Sequence changes in an antibody Fv modelled against a DUF6194 family protein

Target, a DUF6194 family protein from Actinomycetes: MTIVTKNYPGDESSRLERPDMFRVNIPAGKEAFIGWTGHAPGGPAGEDDPSVTDAVIAHPVYGSVGWLAVVNPGKRTGEATRELLRTACQRARARHERRHGA

Starting Fv, with heavy (HC) and light (LC) chains each numbered sequentially: VH: QVQLLESGGKLVKPGGSLRLSCAASGFTFSDYRMIWIRQAPGKGLEWISYIINIGSAAIYADSLMGRFTISRDNAKNSLYLQMNSLRTEDTAVYYCARSSILSDSDGRGYLAIDHWGQGTLVTVSS VL: DIVMTQSPLSLPVTPGEPASISCRSSQSLLRSSGKSKLEWYLQKPGQSPQLLIYLGTTRFSGVPDRFSGSGSGTDFTLKISRVEAEDAGVYYCMQDVHNYYTFGGGTKVEIK

The predicted pose of the binder on its target:
């Protein structure tokens, strides 16, 4: 997972140049990605406005590989974002344990 | 056939708590977003909350945040709504609903609420 | 939040005649696909709601073709080409754009 506070070349559609903006980027896994977006990773491009705040959306660039994004989580998505991050950490920890438990 | 059956609605006093249940059958429950929606007597529909398919996250209507908690048990095919600090304005029929991914002519999937239960009545009164 | 406004509040209709119901949103529901995230529901007397239309214009499976949805962005219409007795009830529009749902206030269709 990552948190970004500025636009990058090829990733400017969230319009992070606005004051006090940031985006949380979350590798959610296929099932959670489908549950939030209604479509599989790698399918048709997401339709969400990437600059909307306080909404769980497909990542505007990495949605194709199952990443979600939230610009400025607020009252509506703050708890959901925290849960998504916790799950992402658990998945990363499980991958680490499999590699080192062999 | 898809079935959603709500239960647990009853008369409670203001300030009280109540837990509603929804039993699901006829589909793979763990694949679907699940939703609570209520309707006060003689009034329109009001969304309360939904919980995603795997149960790890939920979204709530702003007006109800902090008092209600949605949860699911995918092993038991059950959806729940825990309601605390109940008020007279919470009097309503509470519906369980599912959202499924429906296709369109463009080949894309779109979430839509395609099935509703029969509802359970919660009355909050002194 | 996005506010959904329906009109009329009540619509008495003679059987066999057309009916038209309006729904307006306070913000555009339009997506980059050209589709609008708008659904229509019918709640018949004493029943739970049932889905009629999604994406503004697409009929749900099993819905008769006398029901049609039109409109885009902020203005939407549900039409019934020839109303039947079983079409009586309250019709609701709903938006699903940014991780939350809001319903219109409803339009009661009554058969005269």
């Amino acid at each position: 997972m990552t948190i970004v506070t500025k636009n990058y070349p090829g990733d400017e559609s969230s319009r992070l140049e606005r004051p006090d903006m940031f985006r949380v980027n979350i590798p959610a896994g296929k099932e959670a990605f489908i549950g939030w977006t209604g479509h599989a990773p790698g399918g048709p491009a997401g339709e969400d406005d990437p600059s909307v705040t306080d909404a769980v959306i497909a990542h505007p660039v990495y949605g194709s590989v199952g990443w979600l994004a939230v610009v400025n989580p607020g009252k509506r998505t703050g708890e959901a974002t925290r849960e998504l991050l916790r799950t992402a950490c658990q998945r990363a920890r499980a991958r680490h344990e499999r590699r080192h438990g062999a | 056939q898809v079935q959603l059956l709500e239960s647990g609605g009853k008369l409670v006093k203001p300030g009280g708590s109540l837990r509603l249940s929804c039993a699901a059958s006829g589909f793979t429950f763990s694949d679907y977003r699940m939703i609570w929606i209520r309707q006060a007597p003689g009034k329109g529909l009001e969304w309360i909350s939904y919980i995603i398919n795997i149960g790890s996250a939920a979204i709530y209507a702003d007006s109800l945040m902090g008092r209600f908690t949605i949860s699911r048990d995918n092993a038991k095919n059950s959806l729940y709504l825990q309601m605390n600090s109940l008020r007279t304005e919470d009097t309503a029929v509470y519906y369980c609903a599912r959202s499924s991914i429906l296709s369109d002519s463009d080949g894309r999937g779109y979430l839509a609420i395609d099935h509703w239960g029969q509802g359970t009545l919660v009355t909050v009164s002194s | 939040d996005i506010v959904m406004t329906q009109s009329p509040l009540s619509l008495p209709v003679t059987p066999g005649e057309p009916a038209s119901i309006s729904c307006r949103s306070s913000q555009s529901l339009l997506r980059s696909s050209g589709k609008s995230k708008l659904e229509w529901y019918l709640q018949k007397p004493g029943q739970s709601p049932q889905l009629l239309i999604y994406l503004g214009t697409t009929r749900f499976s099993g819905v008769p073709d006398r029901f049609s949805g039109s409109g885009s962005g902020t203005d939407f219409t549900l039409k019934i080409s020839r109303v039947e007795a079983e079409d009586a009830g309250v019709y609701y529009c709903m938006q699903d754009v940014h991780n939350y749902y809001t319903f219109g206030g409803g339009t009661k269709v009554e058969i005269k």

Binding was never measured, and all structures and outcomes described here are computed predictions.

(1) Judged against the starting design, which served as the first template, the LC R31S variant's predicted hold on the target was neither firmer nor looser. In CDR-L1, Arg31 had rested against target Glu47. Serine kept that contact and added a hydrogen bond, suggesting that a positive charge was dispensable here. The change was not kept.

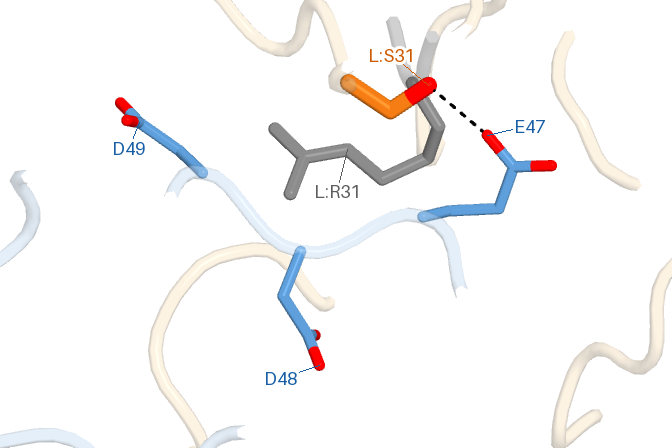
LC R31S beside target Glu47, Asp48 and Asp49, with the old side chain gray, the new one orange and target residues blue. Dashes in these pictures mark polar contacts in a single prediction; only those that persist from model to model count as bonds in the text.

(2) The LC N99R change was predicted to hurt binding severely. Asn99 in CDR-L3 had lain against target Ala55 and Val56 and hydrogen-bonded to the Val56 backbone. With arginine, the Fv could not be placed reliably, perhaps because the long, charged side chain did not fit where a short amide had.

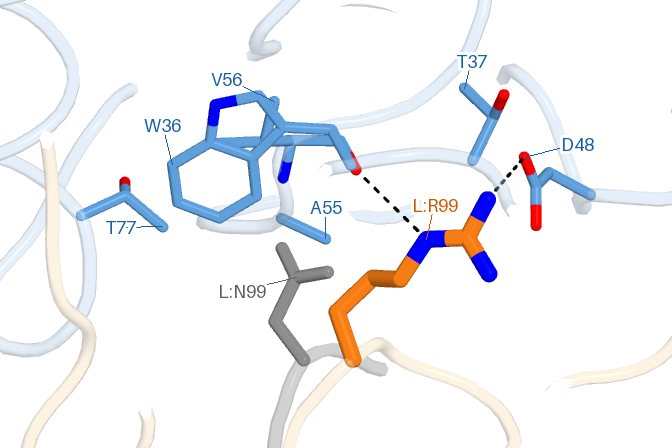
LC N99R with target Trp36, Ala55 and Val56.

(3) Together, HC S56T, LC R31T and LC K35R did not appreciably alter the binder's predicted affinity. In CDR-L1, Thr31 hydrogen-bonded to target Glu47, and Arg35 formed a salt bridge to it that lysine had not. LC Lys37 also paired with target Asp48, while HC residue 56 in CDR-H2 stayed peripheral. The added charge pairs may have been too exposed to water to contribute much, and the template was retained.

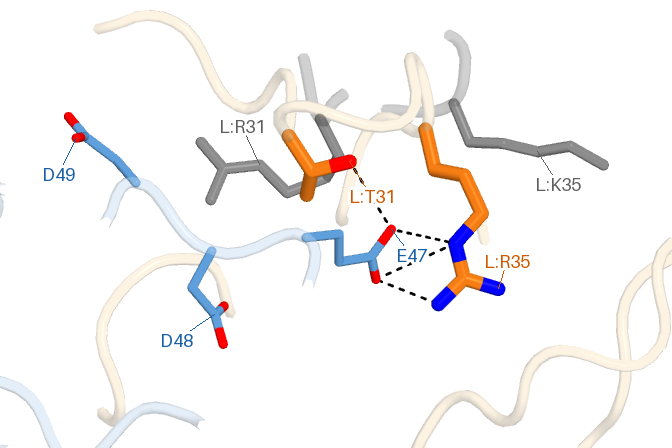
LC R31T and K35R near target Glu47, Asp48 and Asp49.

(4) The computed effect of HC S56N, LC R31K and LC Y100F on binding was neutral. HC Asn56 engaged target Glu83 and Thr87, which serine had only grazed, and LC Lys31 added a salt bridge to target Asp48. LC Phe100 lay against target Arg76 as tyrosine had, but LC Asp1 lost its salt bridge there. Gains and losses may have cancelled, and nothing was carried forward.

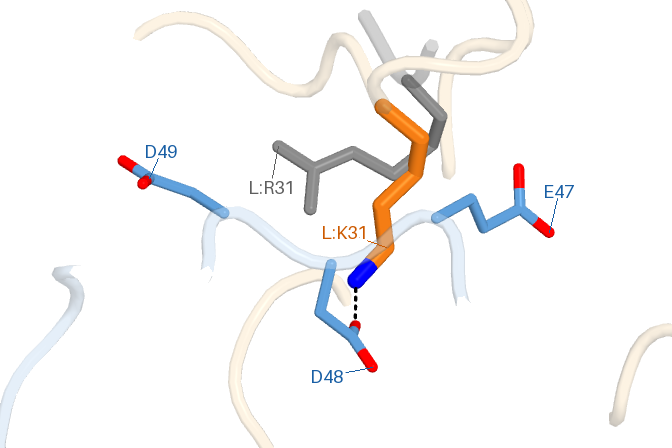
LC R31K near target Glu47, Asp48 and Asp49.

(5) For HC L111Q with LC R31Q, predicted binding was lower. Leu111 in CDR-H3 had covered target Gly38, whereas glutamine only brushed that surface. LC Gln31 still touched target Glu47. Loss of nonpolar cover over the glycine was the likelier cause, although neither change was tested alone.

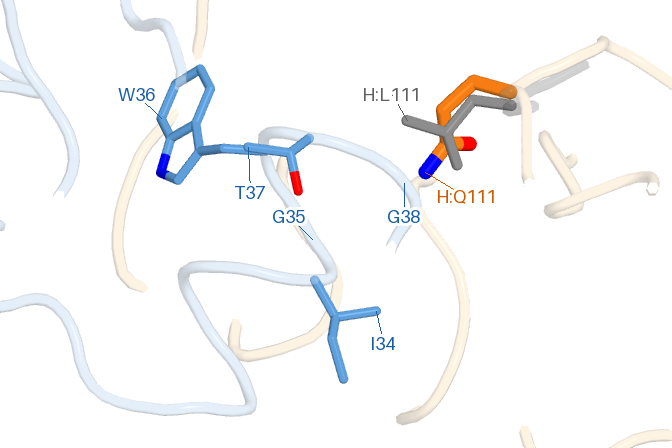
HC L111Q with target Ile34 through Gly38.

(6) The HC I52T and R108N double mutant showed diminished binding in the model. Arg108 in CDR-H3 had contacted target Pro44 and formed a salt bridge with Glu47, and asparagine did neither. Thr52 in CDR-H2 still met target Trp36, though with a smaller, more polar side chain, and neighbouring HC Asn53 lost its hydrogen bond to the target Glu31 backbone. Either change could have been responsible.

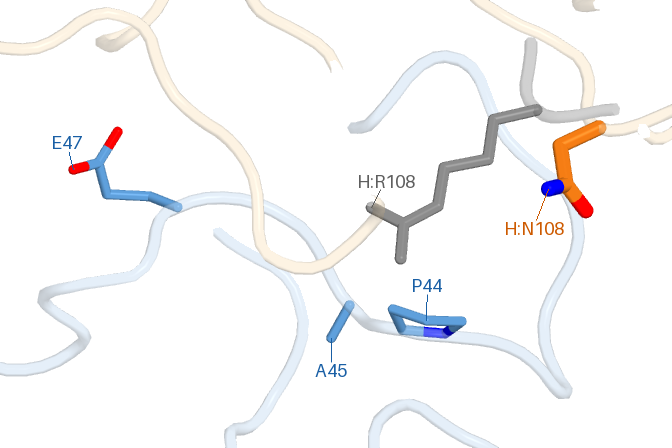
HC R108N with target Pro44, Ala45 and Glu47.

(7) Compared with the template, the HC A57L variant was predicted to hold the target more loosely. Ala57 in CDR-H2 had sat against target Trp36 and Ala80. Leucine also reached Glu83 and Leu84, but the bond from HC Asn53 to target Glu31 disappeared. The extra bulk may have displaced the loop, outweighing the broader contact.

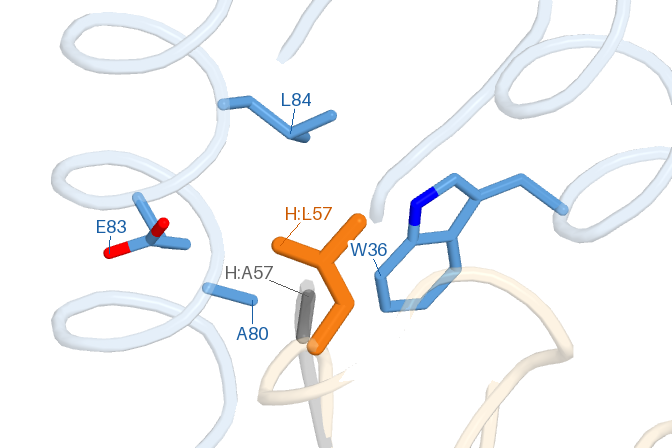
HC A57L with target Trp36, Ala80, Glu83 and Leu84.

(8) The HC R108P and LC S33N changes helped predicted binding. Both positions gave up their contacts with target Glu47, and HC Pro108 settled against target His39. Hydrogen bonds appeared from HC Arg33 and LC Ser32 to the target backbone at Trp36 and Gly46, respectively, and LC Lys37 paired with target Asp48. Proline may have stiffened CDR-H3, or the two changes may have let the loops seat differently. This variant became the template.

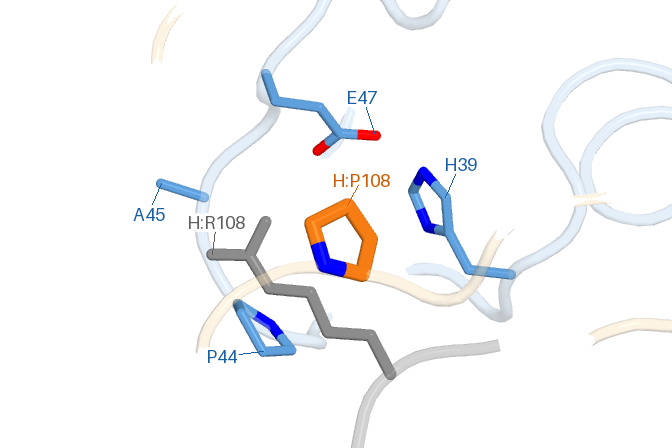
HC R108P with target His39, Pro44, Ala45 and Glu47.

(9) Within the binder, HC Y50K, HC I59L and LC S32K greatly decreased the expected affinity. LC Ser32 had hydrogen-bonded to the backbone of target Gly46 and Glu47, whereas lysine made only glancing contact with that loop. In CDR-H2, Leu59 lost isoleucine's contact with target Arg76, and Lys50 lost tyrosine's marginal one with Trp36. The penalty may have reflected disruption on both chains.

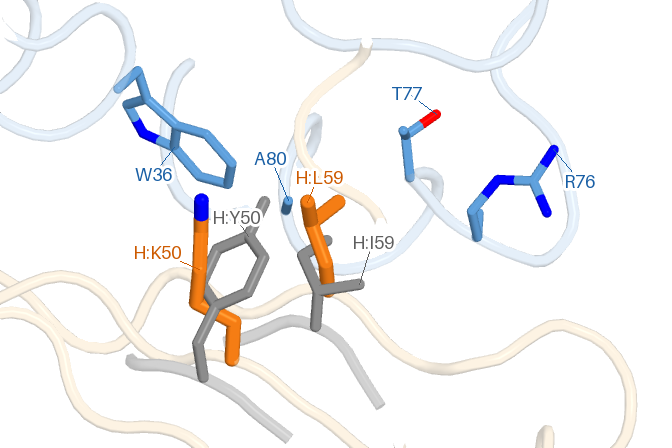
HC I59L and Y50K with target Trp36, Arg76 and Thr77.

(10) The modelled effect of HC I59M and D106P on binding was strongly negative. Met59 touched target Trp36, Arg76 and Thr77 as isoleucine had, and Pro106 in CDR-H3 gave up only a faint contact with target Pro44. Elsewhere, HC Ala57 left target Ala80, and LC Arg31 replaced LC Lys37 as the partner of target Asp48. These modest differences did not explain so large a loss.

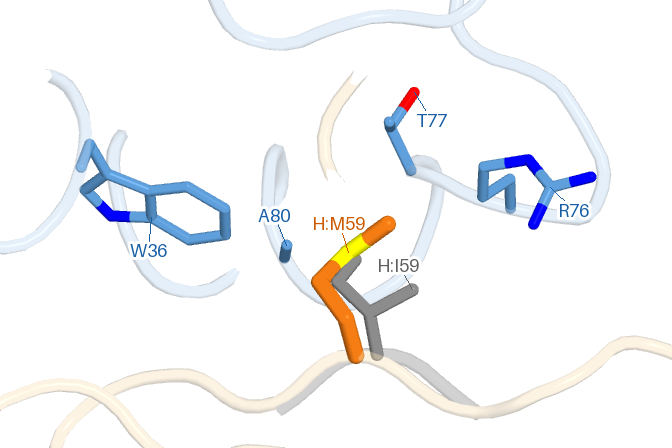
HC I59M with target Trp36, Arg76, Thr77 and Ala80.

(11) For HC I52V with I59L, computed binding was lower. Val52 kept target Trp36 but no longer reached Gly35, while Leu59 retained isoleucine's partners. HC Arg33 and Asn53 lost their hydrogen bonds to the target backbone at Trp36 and Glu31. Even conservative replacements appeared able to disturb the fit against this helix.

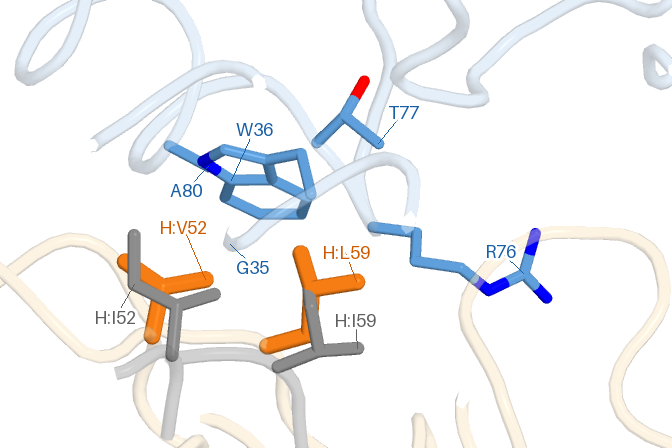
HC I59L and I52V with target Gly35, Trp36, Arg76 and Thr77.

(12) In the mutant combining HC I59D, LC K37R and LC N99M, predicted binding was sharply diminished. No reliable arrangement of the complex emerged. In the template, HC Ile59 and LC Asn99 had both touched target Trp36, and LC Lys37 had paired with target Asp48. Placing a charge beside the tryptophan and removing the Asn99 amide were both plausible causes.

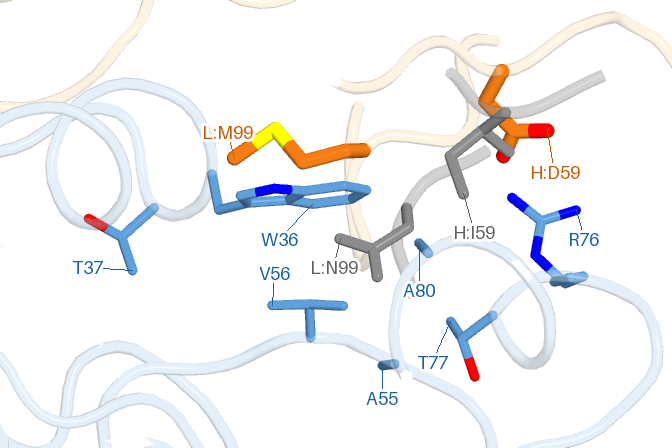
LC N99M and HC I59D with target Trp36, Ala55, Val56 and Arg76.

(13) Judged against the template, the HC R33Q and I52Y variant had a much looser predicted hold. Gln33 in CDR-H1 touched target Gly35 but lacked arginine's hydrogen bond to the Trp36 backbone. HC Tyr52 gained a bond to the target Ala32 backbone, yet HC Asn53, Ile54 and Ile59 lost contacts with target Glu31, Ala32 and Arg76, respectively. The ring may have shifted CDR-H2, though its effect could not be separated from that of R33Q.

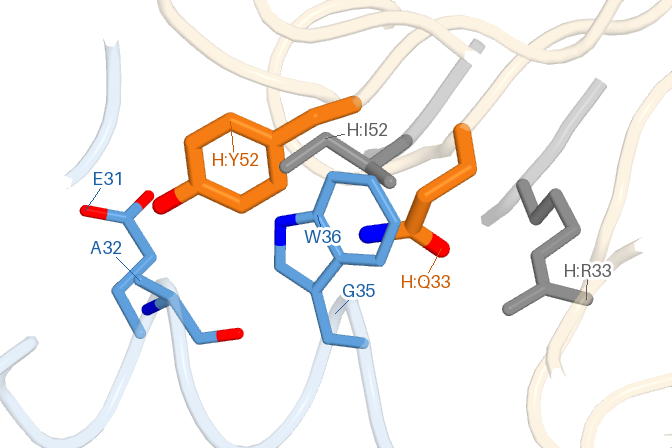
HC I52Y and R33Q with target Glu31, Ala32, Gly35 and Trp36.

(14) The LC R31L change was predicted to help binding. In this template Arg31 had only skimmed target Glu47, whereas leucine lay against both Gly46 and Glu47. The gain came despite loss of the salt bridge between LC Lys37 and target Asp48, suggesting that close packing mattered more than charge pairing on this acidic loop. The change entered the template.

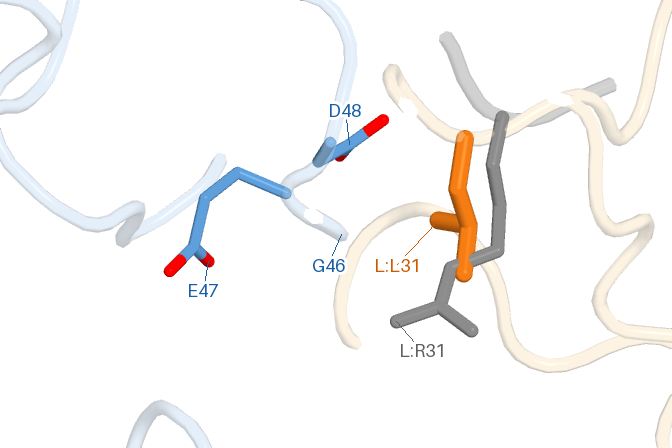
LC R31L with target Gly46, Glu47 and Asp48.

(15) Introduced together, HC Y50H, HC L111F and LC V97I increased the binder's predicted affinity. HC Phe111 covered target Thr37 as well as Gly38, which leucine had already reached. HC His50 made no stable contact, and LC residue 97 in CDR-L3 remained marginal. Nearby, HC Asp106 and Tyr110 met target Pro44 and Ala45, while HC Pro108 left Ala45. The broader aromatic surface was a plausible contributor but was not isolated, and all three changes were carried forward.

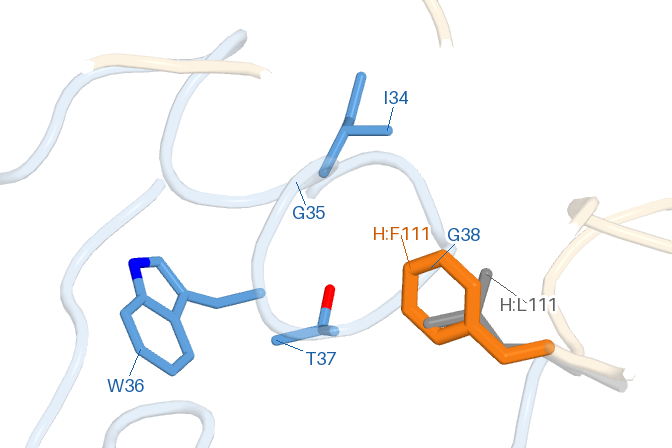
HC L111F with target Ile34 through Gly38.

(16) The predicted effect of HC A57N and I59T on binding was strongly negative. Both positions still touched target Trp36, but Asn57 lost target Ala80, and Thr59 lost target Arg76 and Thr77. The salt bridge from framework HC Asp62 to Arg76 also broke. Polar side chains seemed poorly suited to a patch that alanine and isoleucine had covered.

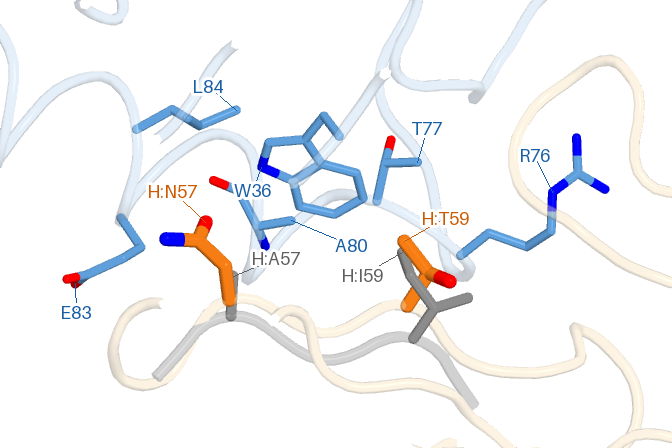
HC I59T and A57N with target Trp36, Arg76, Thr77 and Ala80.

(17) For HC S56H with LC L31I, modelled binding was far lower. HC His56 made fuller contact with target Glu83 than serine had, but LC Ile31 lost leucine's contacts with target Gly46 and Glu47. The main-chain hydrogen bond between LC Ser32 and Glu47 also disappeared. Branching close to the backbone may have unsettled CDR-L1, although a cost from histidine could not be excluded.

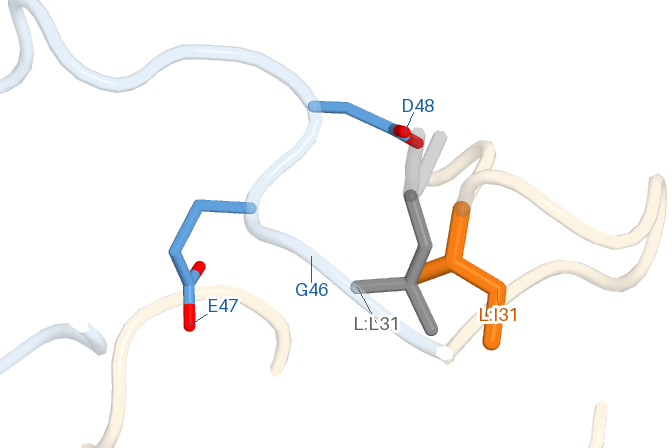
LC L31I with target Gly46, Glu47 and Asp48.

(18) The mutant carrying HC I52Y and LC L31R showed greatly diminished binding in the prediction. It replaced the side chains that had rested on target Trp36 and on Gly46 and Glu47, and the resulting complex was too uncertain for contacts to be assigned. The outcome was consistent with variants 13 and 14, since it repeated a change from an unfavorable pair and reversed a favorable one.

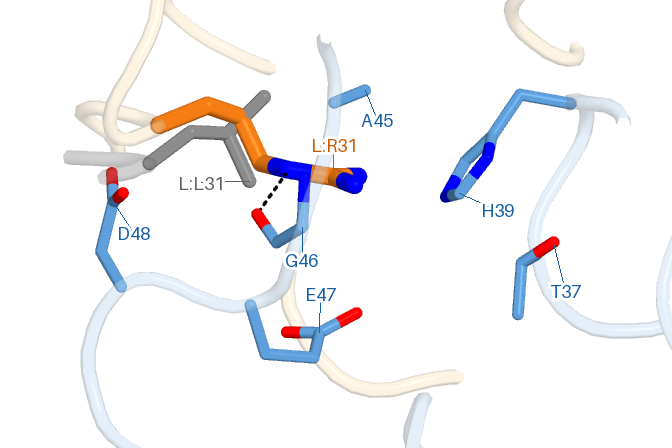
LC L31R with target Ala45, Gly46, Glu47 and Asp48.

Variant 15 was the best design overall and was predicted to bind far better than the starting Fv. It carried HC Y50H, R108P and L111F, together with LC R31L, S33N and V97I.

Final sequence: VH: QVQLLESGGKLVKPGGSLRLSCAASGFTFSDYRMIWIRQAPGKGLEWISHIINIGSAAIYADSLMGRFTISRDNAKNSLYLQMNSLRTEDTAVYYCARSSILSDSDGPGYFAIDHWGQGTLVTVSS VL: DIVMTQSPLSLPVTPGEPASISCRSSQSLLLSNGKSKLEWYLQKPGQSPQLLIYLGTTRFSGVPDRFSGSGSGTDFTLKISRVEAEDAGVYYCMQDIHNYYTFGGGTKVEIK

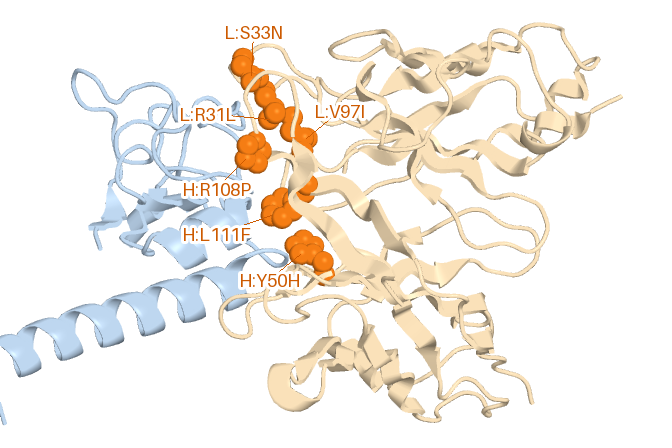
The final complex, with the target pale blue, the binder pale orange and side chains that differ from the start shown as orange spheres.

The predictions favored a closely fitted nonpolar surface around target Trp36, supplied by HC Ile52, Ala57 and Ile59. Every variant that altered these positions fared worse, although only A57L was tested alone. Around this core, the preferred designs retained HC Arg33 and LC Asn99, which hydrogen-bonded to the target backbone. In the final design, target Arg76 was held by acidic HC Asp62 and LC Asp1 and by the ring of LC Tyr100.

Along target Gly46 and Glu47, the predictions favored leucine at LC 31, next to a small, backbone-bonding serine at LC 32. Phenylalanine at HC 111, over target Thr37 and Gly38, and proline at HC 108 were also favored, though only in combination with other changes. The models argued against extra bulk or polarity around target Trp36 and against long side chains at LC 99. Variants that mainly added salt bridges to target Glu47 or Asp48 brought no predicted gain, so shape appeared to matter more than charge even on this acidic loop.